# Substitutions in a nanobody modelled against a cyanobacterial DUF3192 protein

The starting design was a nanobody (VHH) of 117 residues that found no well-defined position on its target, a DUF3192 domain-containing protein from Cyanobacteriota.

Target sequence: MVAGGSVLALAALLISPNINPDQAQEAEAFTCIRQEQPKSLVSRDQVKKLLDTDLQAPKATVQEFLHAPYCVLSPGKTEAGLPAEREAYPLEFDPQTWLVVLYDGDRYVGYDFRFR

Starting nanobody: QVQLQESGGGLVQAGGSLRLSCKASGIVSNIIATTWYRQAPGKERELVALILIGGGTFTVDSVKGRFTISRDNVQNTVYLEMNNLKPEDTAVYYCNARTSGGRGSYWGQGTQVTVSS

Computed backbone of the complex, before any changes:
């Protein structure tokens, strides 16, 4: 009786839903793992400057004009699949959208825009 | 793997209007921003307007109120509606698509806009 109930409970827990790993990563895309500057926002001019910045620029160079991010997100991947640190900046002109800046160590390796 | 094709340029009198089109093909689901740039002879390429994946837009101050950027998701086409054109708007206009993951940037061939006084 007790053994049968425990086996049925364990069998029910062994049913694995088909969770798409990309969906799990997207859900985590907007979860801050560390808050940095709660008042951080980026202007139109700062977005233009980032779009004009060459890849592989030093992180310090990028942060000189973007300043501290609103938060750090969970690590992501570049288009090539390499791991990247992600720093998020809400847009002043469209606050539902975050500019997400990607770094590989000390190197700027890309950007993303995420709509909340 | 995005291909962009601009169209809609031409010769127009000052005060006239044009609508530029940037049709995207290929793997368009990865596009996160589409941007219009222009380059006048002897000058550096400059940003004109952009539209983000979430629908947010902006235009530079020199064309604000005259140019409008928009997107048709069915046609995968971004438009630049240009009104009250001035001779200083004369340039080759390029569209650029940025894809997610930070590596992909794709350019069209450009379309000439010439505004006569």
């Amino acid at each position: 009786m007790v053994a049968g109930g425990s086996v049925l409970a364990l069998a029910a827990l062994l049913i694995s839903p088909n969770i798409n790993p990309d969906q799990a990563q997207e859900a985590e895309a907007f979860t801050c793992i560390r808050q940095e500057q709660p008042k951080s926002l980026v202007s139109r001019d700062q977005v233009k400057k980032l779009l004009d910045t060459d890849l592989q620029a030093p992180k310090a160079t990028v942060q000189e004009f973007l300043h501290a991010p609103y938060c750090v997100l969970s690590p992501g991947k570049t288009e090539a699949g390499l791991p990247a640190e992600r720093e998020a900046y809400p847009l002043e002109f469209d606050p539902q959208t975050w500019l997400v800046v990607l770094y590989d160590g000390d190197r700027y390796v890309g950007y993303d825009f995420r709509f909340r | 793997q995005v291909q962009l094709q601009e169209s809609g340029g031409g010769l127009v009198q000052a005060g006239g209007s044009l609508r530029l089109s940037c049709k995207a093909s290929g793997i368009v689901s990865n596009i996160i921003a589409t941007t219009w740039y222009r380059q006048a002879p002897g000058k550096e390429r400059e940003l004109v307007a952009l539209i983000l994946i979430g629908g947010g837009t902006f235009t530079v101050d020199s064309v604000k109120g005259r140019f409008t950027i928009s997107r048709d998701n069915v046609q995968n086409t971004v438009y630049l509606e240009m009104n009250n054109l001035k001779p200083e708007d004369t340039a080759v206009y390029y569209c650029n698509a940025r894809t997610s993951g930070g590596r992909g940037s794709y350019w069209g061939q450009g379309t000439q806009v010439t505004v006569s006084s």

Every structure and every effect on binding described here was computed, and none was measured. Residues are numbered sequentially along each chain, without an antibody numbering scheme. Each variant was made from, and compared with, the best design at that point, called the parent.

## A33→M

Binder A33 lay in CDR1, the first of the antigen-binding loops, and with the pose unsettled it had no assignable contacts. The A33→M variant was predicted to bind the target more avidly than the parent, and the substitution was kept.

M33 packed against target L51, Y111 and F113, a hydrophobic group drawn from a helix and a strand. The long, flexible methionine probably reached a surface that alanine could not, giving the nanobody an anchor.

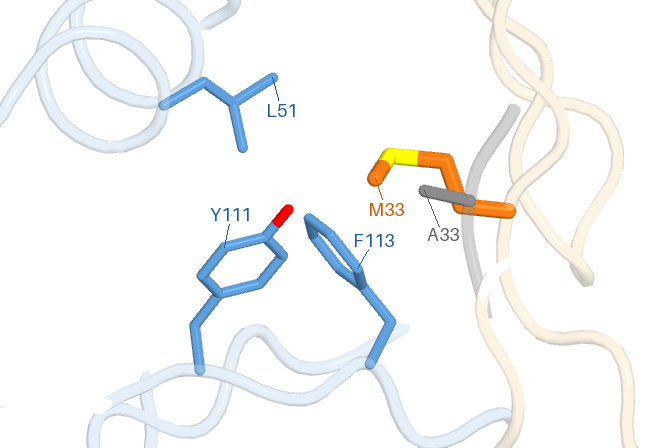
A33→M beside target L51, Y111 and F113, with the old side chain gray, the new one orange and target residues blue. In every panel, a dashed line is a polar contact in that particular model; the description keeps to bonds found in a majority of the models.

## G104→L

Binder G104, in CDR3, only grazed E79 in a target loop. Carrying G104→L, the binder was improved in predicted binding and became the parent.

Leucine rested against target E79, and over in CDR2 the backbone of binder G54 gained a hydrogen bond to target T97. Although glutamate ends in a charge, its methylene groups offer a nonpolar surface, and covering them may have contributed to the gain.

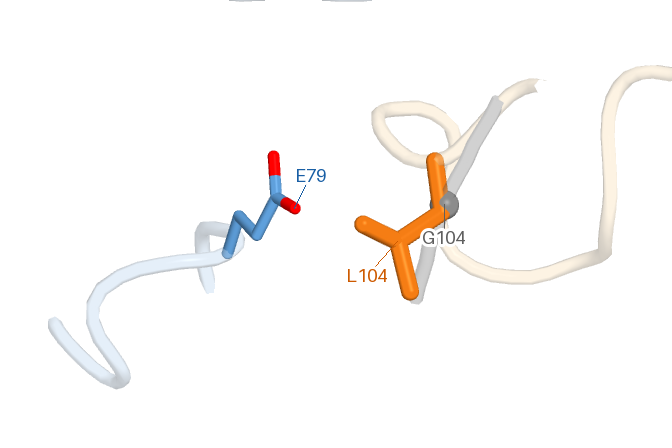
G104→L beside target E79.

## G102→P

Binder G102, also in CDR3, made a glancing contact with target Y111. Relative to the parent, G102→P greatly weakened the modelled association and was set aside.

The variant could not be placed reliably on the target. Proline restricts the backbone and removes its amide hydrogen, so it may have ruled out a loop shape that glycine allowed.

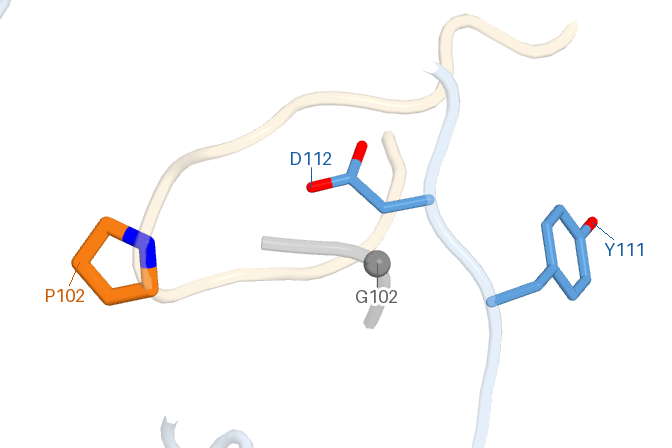
G102→P laid onto the parent's pose, with target Y111 and D112.

## G101→S

The neighbouring CDR3 residue, G101, formed a hydrogen bond through its backbone to D112 on a target strand. Against the parent, G101→S was predicted to leave the nanobody a much poorer binder, and glycine stayed.

No dependable pose emerged. Serine can in principle make the same backbone bond, which suggests that the difficulty lay in making room for a side chain or in adopting backbone angles suited to glycine.

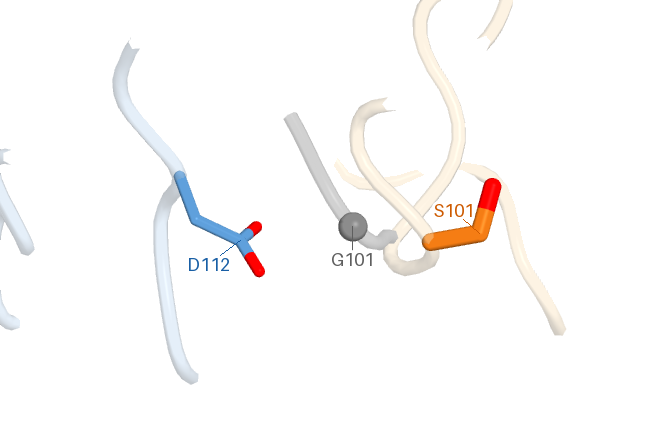
G101→S superimposed on the parent's pose, with target D112.

## L52→K

Binder L52, in CDR2, lay against the rings of target F93 and F113. The L52→K variant was expected to bind far less avidly than the parent and was dropped.

The complex lost its defined arrangement. Lysine replaced a compact, branched hydrocarbon with a long chain ending in a charge, and it probably could not reproduce leucine's fit against the two rings.

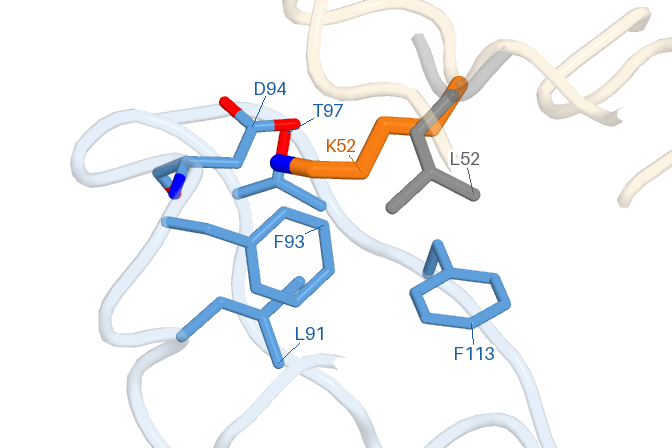
L52→K laid onto the parent's pose, among target L91, F93, D94, T97 and F113.

## G101→K

This substitution put a positive charge at binder position 101, where glycine's backbone bonded to the acidic target D112. With G101→K, the binder was severely impaired in computed binding, and the parent was retained.

The model gave no trustworthy pose, and so no evidence of a salt bridge. As with serine, the cost of losing glycine seems to have outweighed anything the side chain could offer.

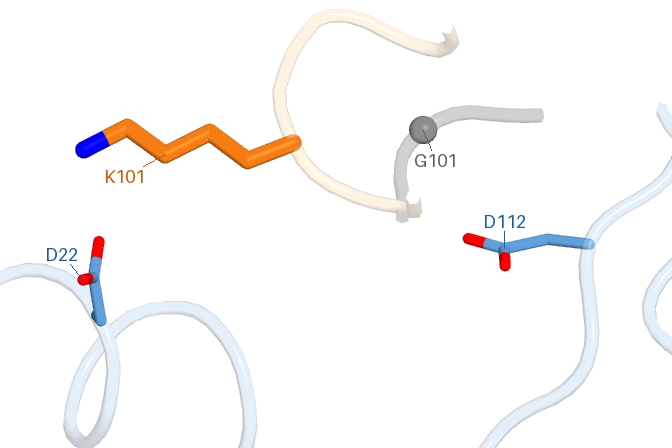
G101→K superimposed on the parent's pose, with target D22 and D112.

## G101→R

Arginine, which can form paired hydrogen bonds with a carboxylate, replaced the same CDR3 glycine next to target D112. In the prediction, G101→R sharply weakened the association relative to the parent and was not kept.

Again the nanobody had no settled position. A small polar residue and two long cations had fared alike, pointing to a need for glycine itself. A nearby opposite charge was a poor guide to what this position would accept.

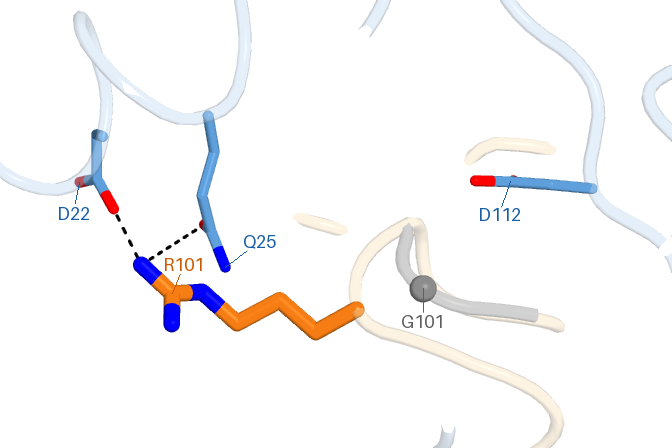
G101→R with target D22, Q25 and D112.

## L52→R

Here arginine replaced the CDR2 leucine that touched target F93 and F113. Against the parent, L52→R was predicted to make a far poorer binder, so leucine remained.

No clear binding mode survived. Arginine can stack on aromatic rings, but like lysine it probably matched this nonpolar site in neither shape nor polarity.

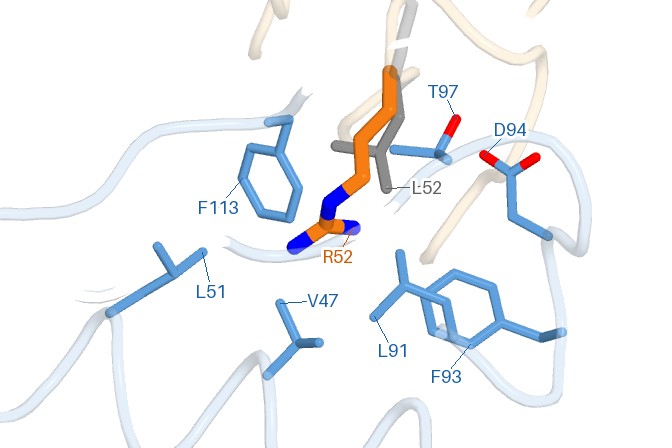
L52→R laid onto the parent's pose, among target residues including L91, F93, D94 and F113.

## T57→F

Binder T57, in CDR2, brushed target R44 and F93. The T57→F variant was predicted to bind more avidly than the parent and took its place.

F57 itself made only slight contact with target F93, but the nanobody shifted. Binder framework residue L47 came to rest on target L51, while binder F58 left target K48 for target V47 and F93. The hydrogen bond from binder G54 to target T97 was lost. The benefit was probably indirect, arising from the new hydrophobic packing of other residues.

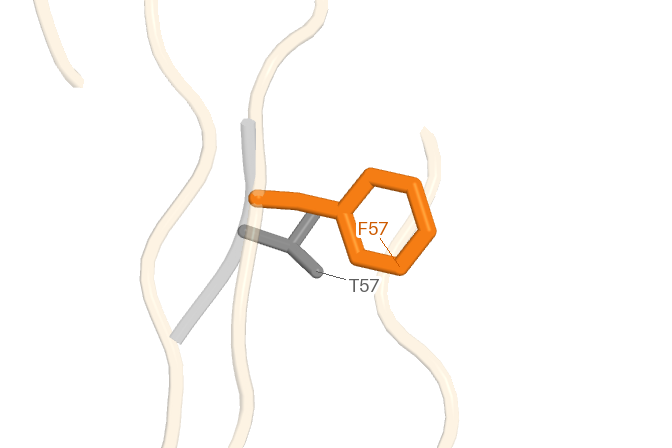
T57→F, with no target residue close enough to be drawn.

## T99→G

Binder T99, in CDR3, had no consistent contact with the target. Carrying T99→G, the binder was improved in modelled binding, and this variant became the parent.

G99 made no steady contact either. The pose moved again, separating binder L47 from target L51, and binder R98 lost both its packing on target Y111 and its hydrogen bond to that residue's backbone. These losses do not explain the gain, although glycine may have let CDR3 settle with less strain.

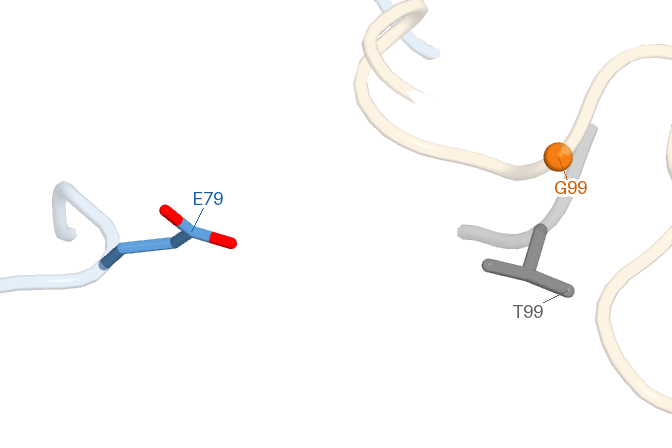
T99→G with target E79.

## N30→S

Binder N30, in CDR1, had no regular partner on the target. Relative to the parent, N30→S did not appreciably alter the predicted association and was not carried forward.

Serine likewise stayed clear of the target. Exchanging two small polar residues outside the contact surface presumably left the interface much as it was.

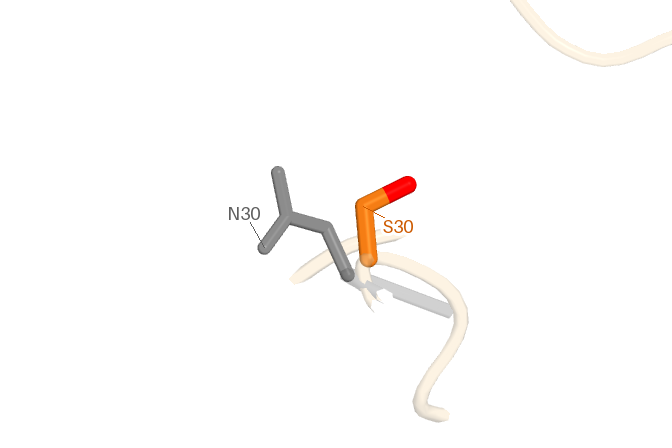
N30→S with the parent laid onto the variant's pose and no target residue near enough to be drawn.

## G54→W

Binder G54, in CDR2, lightly touched target F115. Against the parent, G54→W was predicted to leave the nanobody a poorer binder and was rejected.

Tryptophan did pack against target F115, but binder L52 and I53 both lost their hold on that ring, and the salt bridge between binder R103 and target E79 disappeared. The bulky indole appears to have made its contact at the expense of more useful ones.

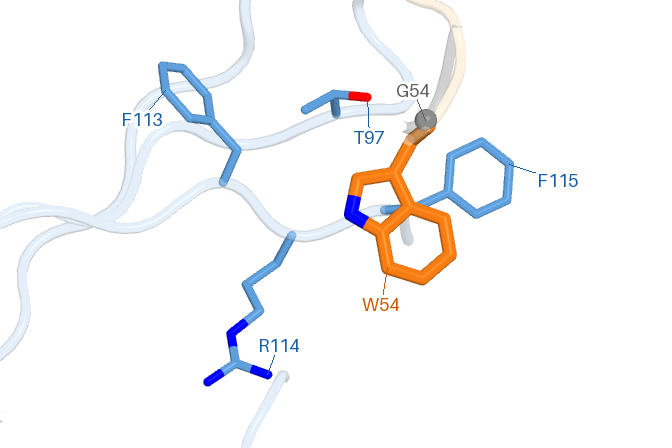
G54→W with target T97, F113, R114 and F115.

## G56→E

The backbone of binder G56, in CDR2, was hydrogen-bonded to D94 in a target loop. The G56→E variant was expected to bind much less avidly than the parent, which was retained.

Its position on the target was uncertain. A side chain here may have obstructed the close approach of the backbone or distorted the loop, and repulsion from target D94 could have added to the cost.

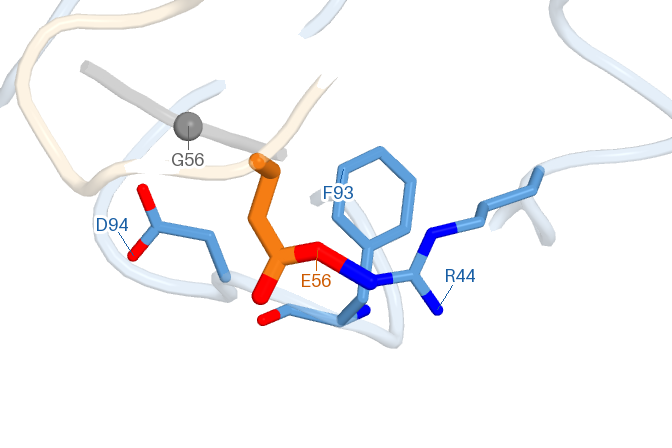
G56→E with target R44, F93 and D94.

## G56→Y

Tyrosine put an uncharged aromatic side chain on the same CDR2 position, whose backbone bonded to target D94. With G56→Y, the binder was heavily impaired in predicted binding, and glycine again stayed.

This variant also lacked a reliable pose. Since acidic and neutral replacements gave similar results, the loss of glycine's small size or backbone freedom was a likelier common cause than charge.

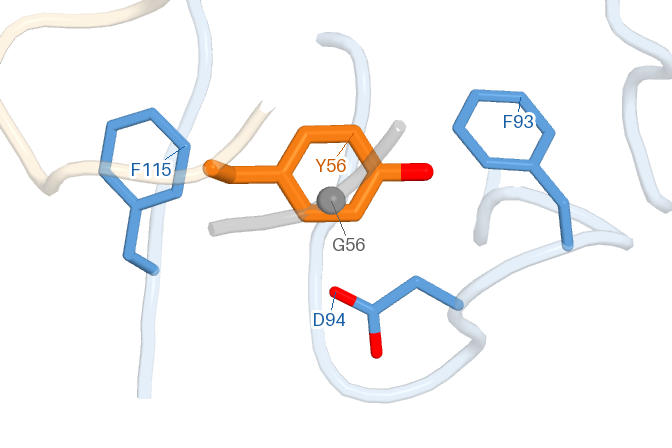
G56→Y with target F93, D94 and F115.

## L52→M

In the current parent, binder L52 in CDR2 lay against target F113 and F115. Relative to that design, L52→M greatly weakened the computed association and was discarded.

The pose shifted, and methionine packed against target L91, F93 and F113, but not F115. Together with the lysine and arginine variants, this suggested that hydrophobicity alone was insufficient and that leucine's branched shape mattered.

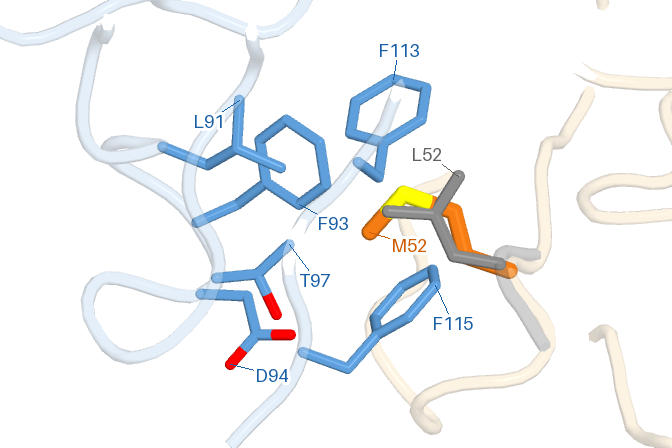
L52→M among target L91, F93, D94, T97, F113 and F115.

## I32→M

Binder I32, in CDR1, made marginal contact with target D112 and F113. Against the parent, I32→M was predicted to leave binding essentially unchanged, and isoleucine was retained.

M32 packed against target Y111 and F113. Binder M33 already engaged both rings in the parent, so a second methionine may have had little to add.

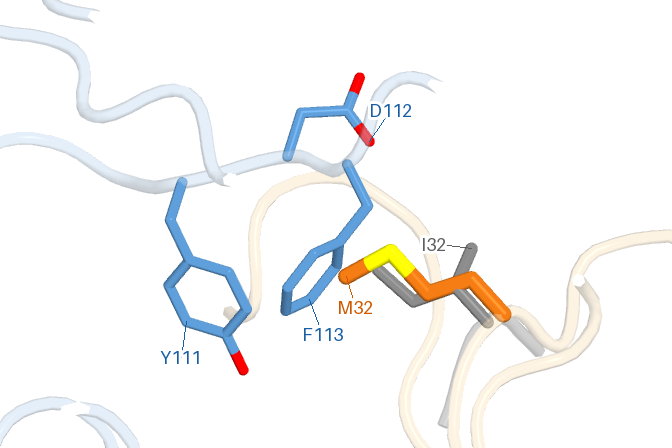
I32→M with target Y111, D112 and F113.

## The resulting design

The best design was the T99→G variant, which also carried A33→M, G104→L and T57→F. It was predicted to bind far better than the starting nanobody, through a confidently modelled interface.

Final nanobody: QVQLQESGGGLVQAGGSLRLSCKASGIVSNIIMTTWYRQAPGKERELVALILIGGGFFTVDSVKGRFTISRDNVQNTVYLEMNNLKPEDTAVYYCNARGSGGRLSYWGQGTQVTVSS

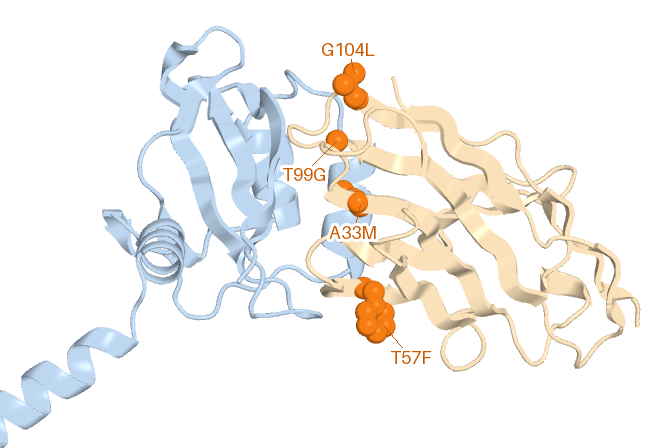
The whole final complex, with the target pale blue, the binder pale orange and the side chains that differ from the start shown as orange spheres.

## What this target wants from a binder

The predictions favored well-fitted nonpolar side chains on the target's aromatic surface. Binder M33 covered target L51, Y111 and F113, binder L52 met target F113 and F115, and binder I53 also lay against target F115. Along the target helix, the ring of binder F58 packed on R44 and K48 while also reaching target F93. Binder L47 and R98 rested on target K48 and L51, respectively.

Polar contacts completed the favored interface. Target R44 formed a salt bridge with the acidic binder framework residue D61 and a hydrogen bond with the backbone of binder T59. The basic binder R103 paired with target E79, packed on target L55 and bonded to the backbone of target V109, while the backbone of binder G56 bonded to target D94. Many of these positions were never varied, so their roles rest on the modelled structure alone. Binder F57, G99 and L104 were favored too, though none was among the main final contacts.

The predictions argued against replacing binder glycines 56 and 101, putting proline at 102, or crowding target F115 with tryptophan at binder position 54. At binder position 52 they favored leucine over both positively charged residues and even the similarly hydrophobic methionine.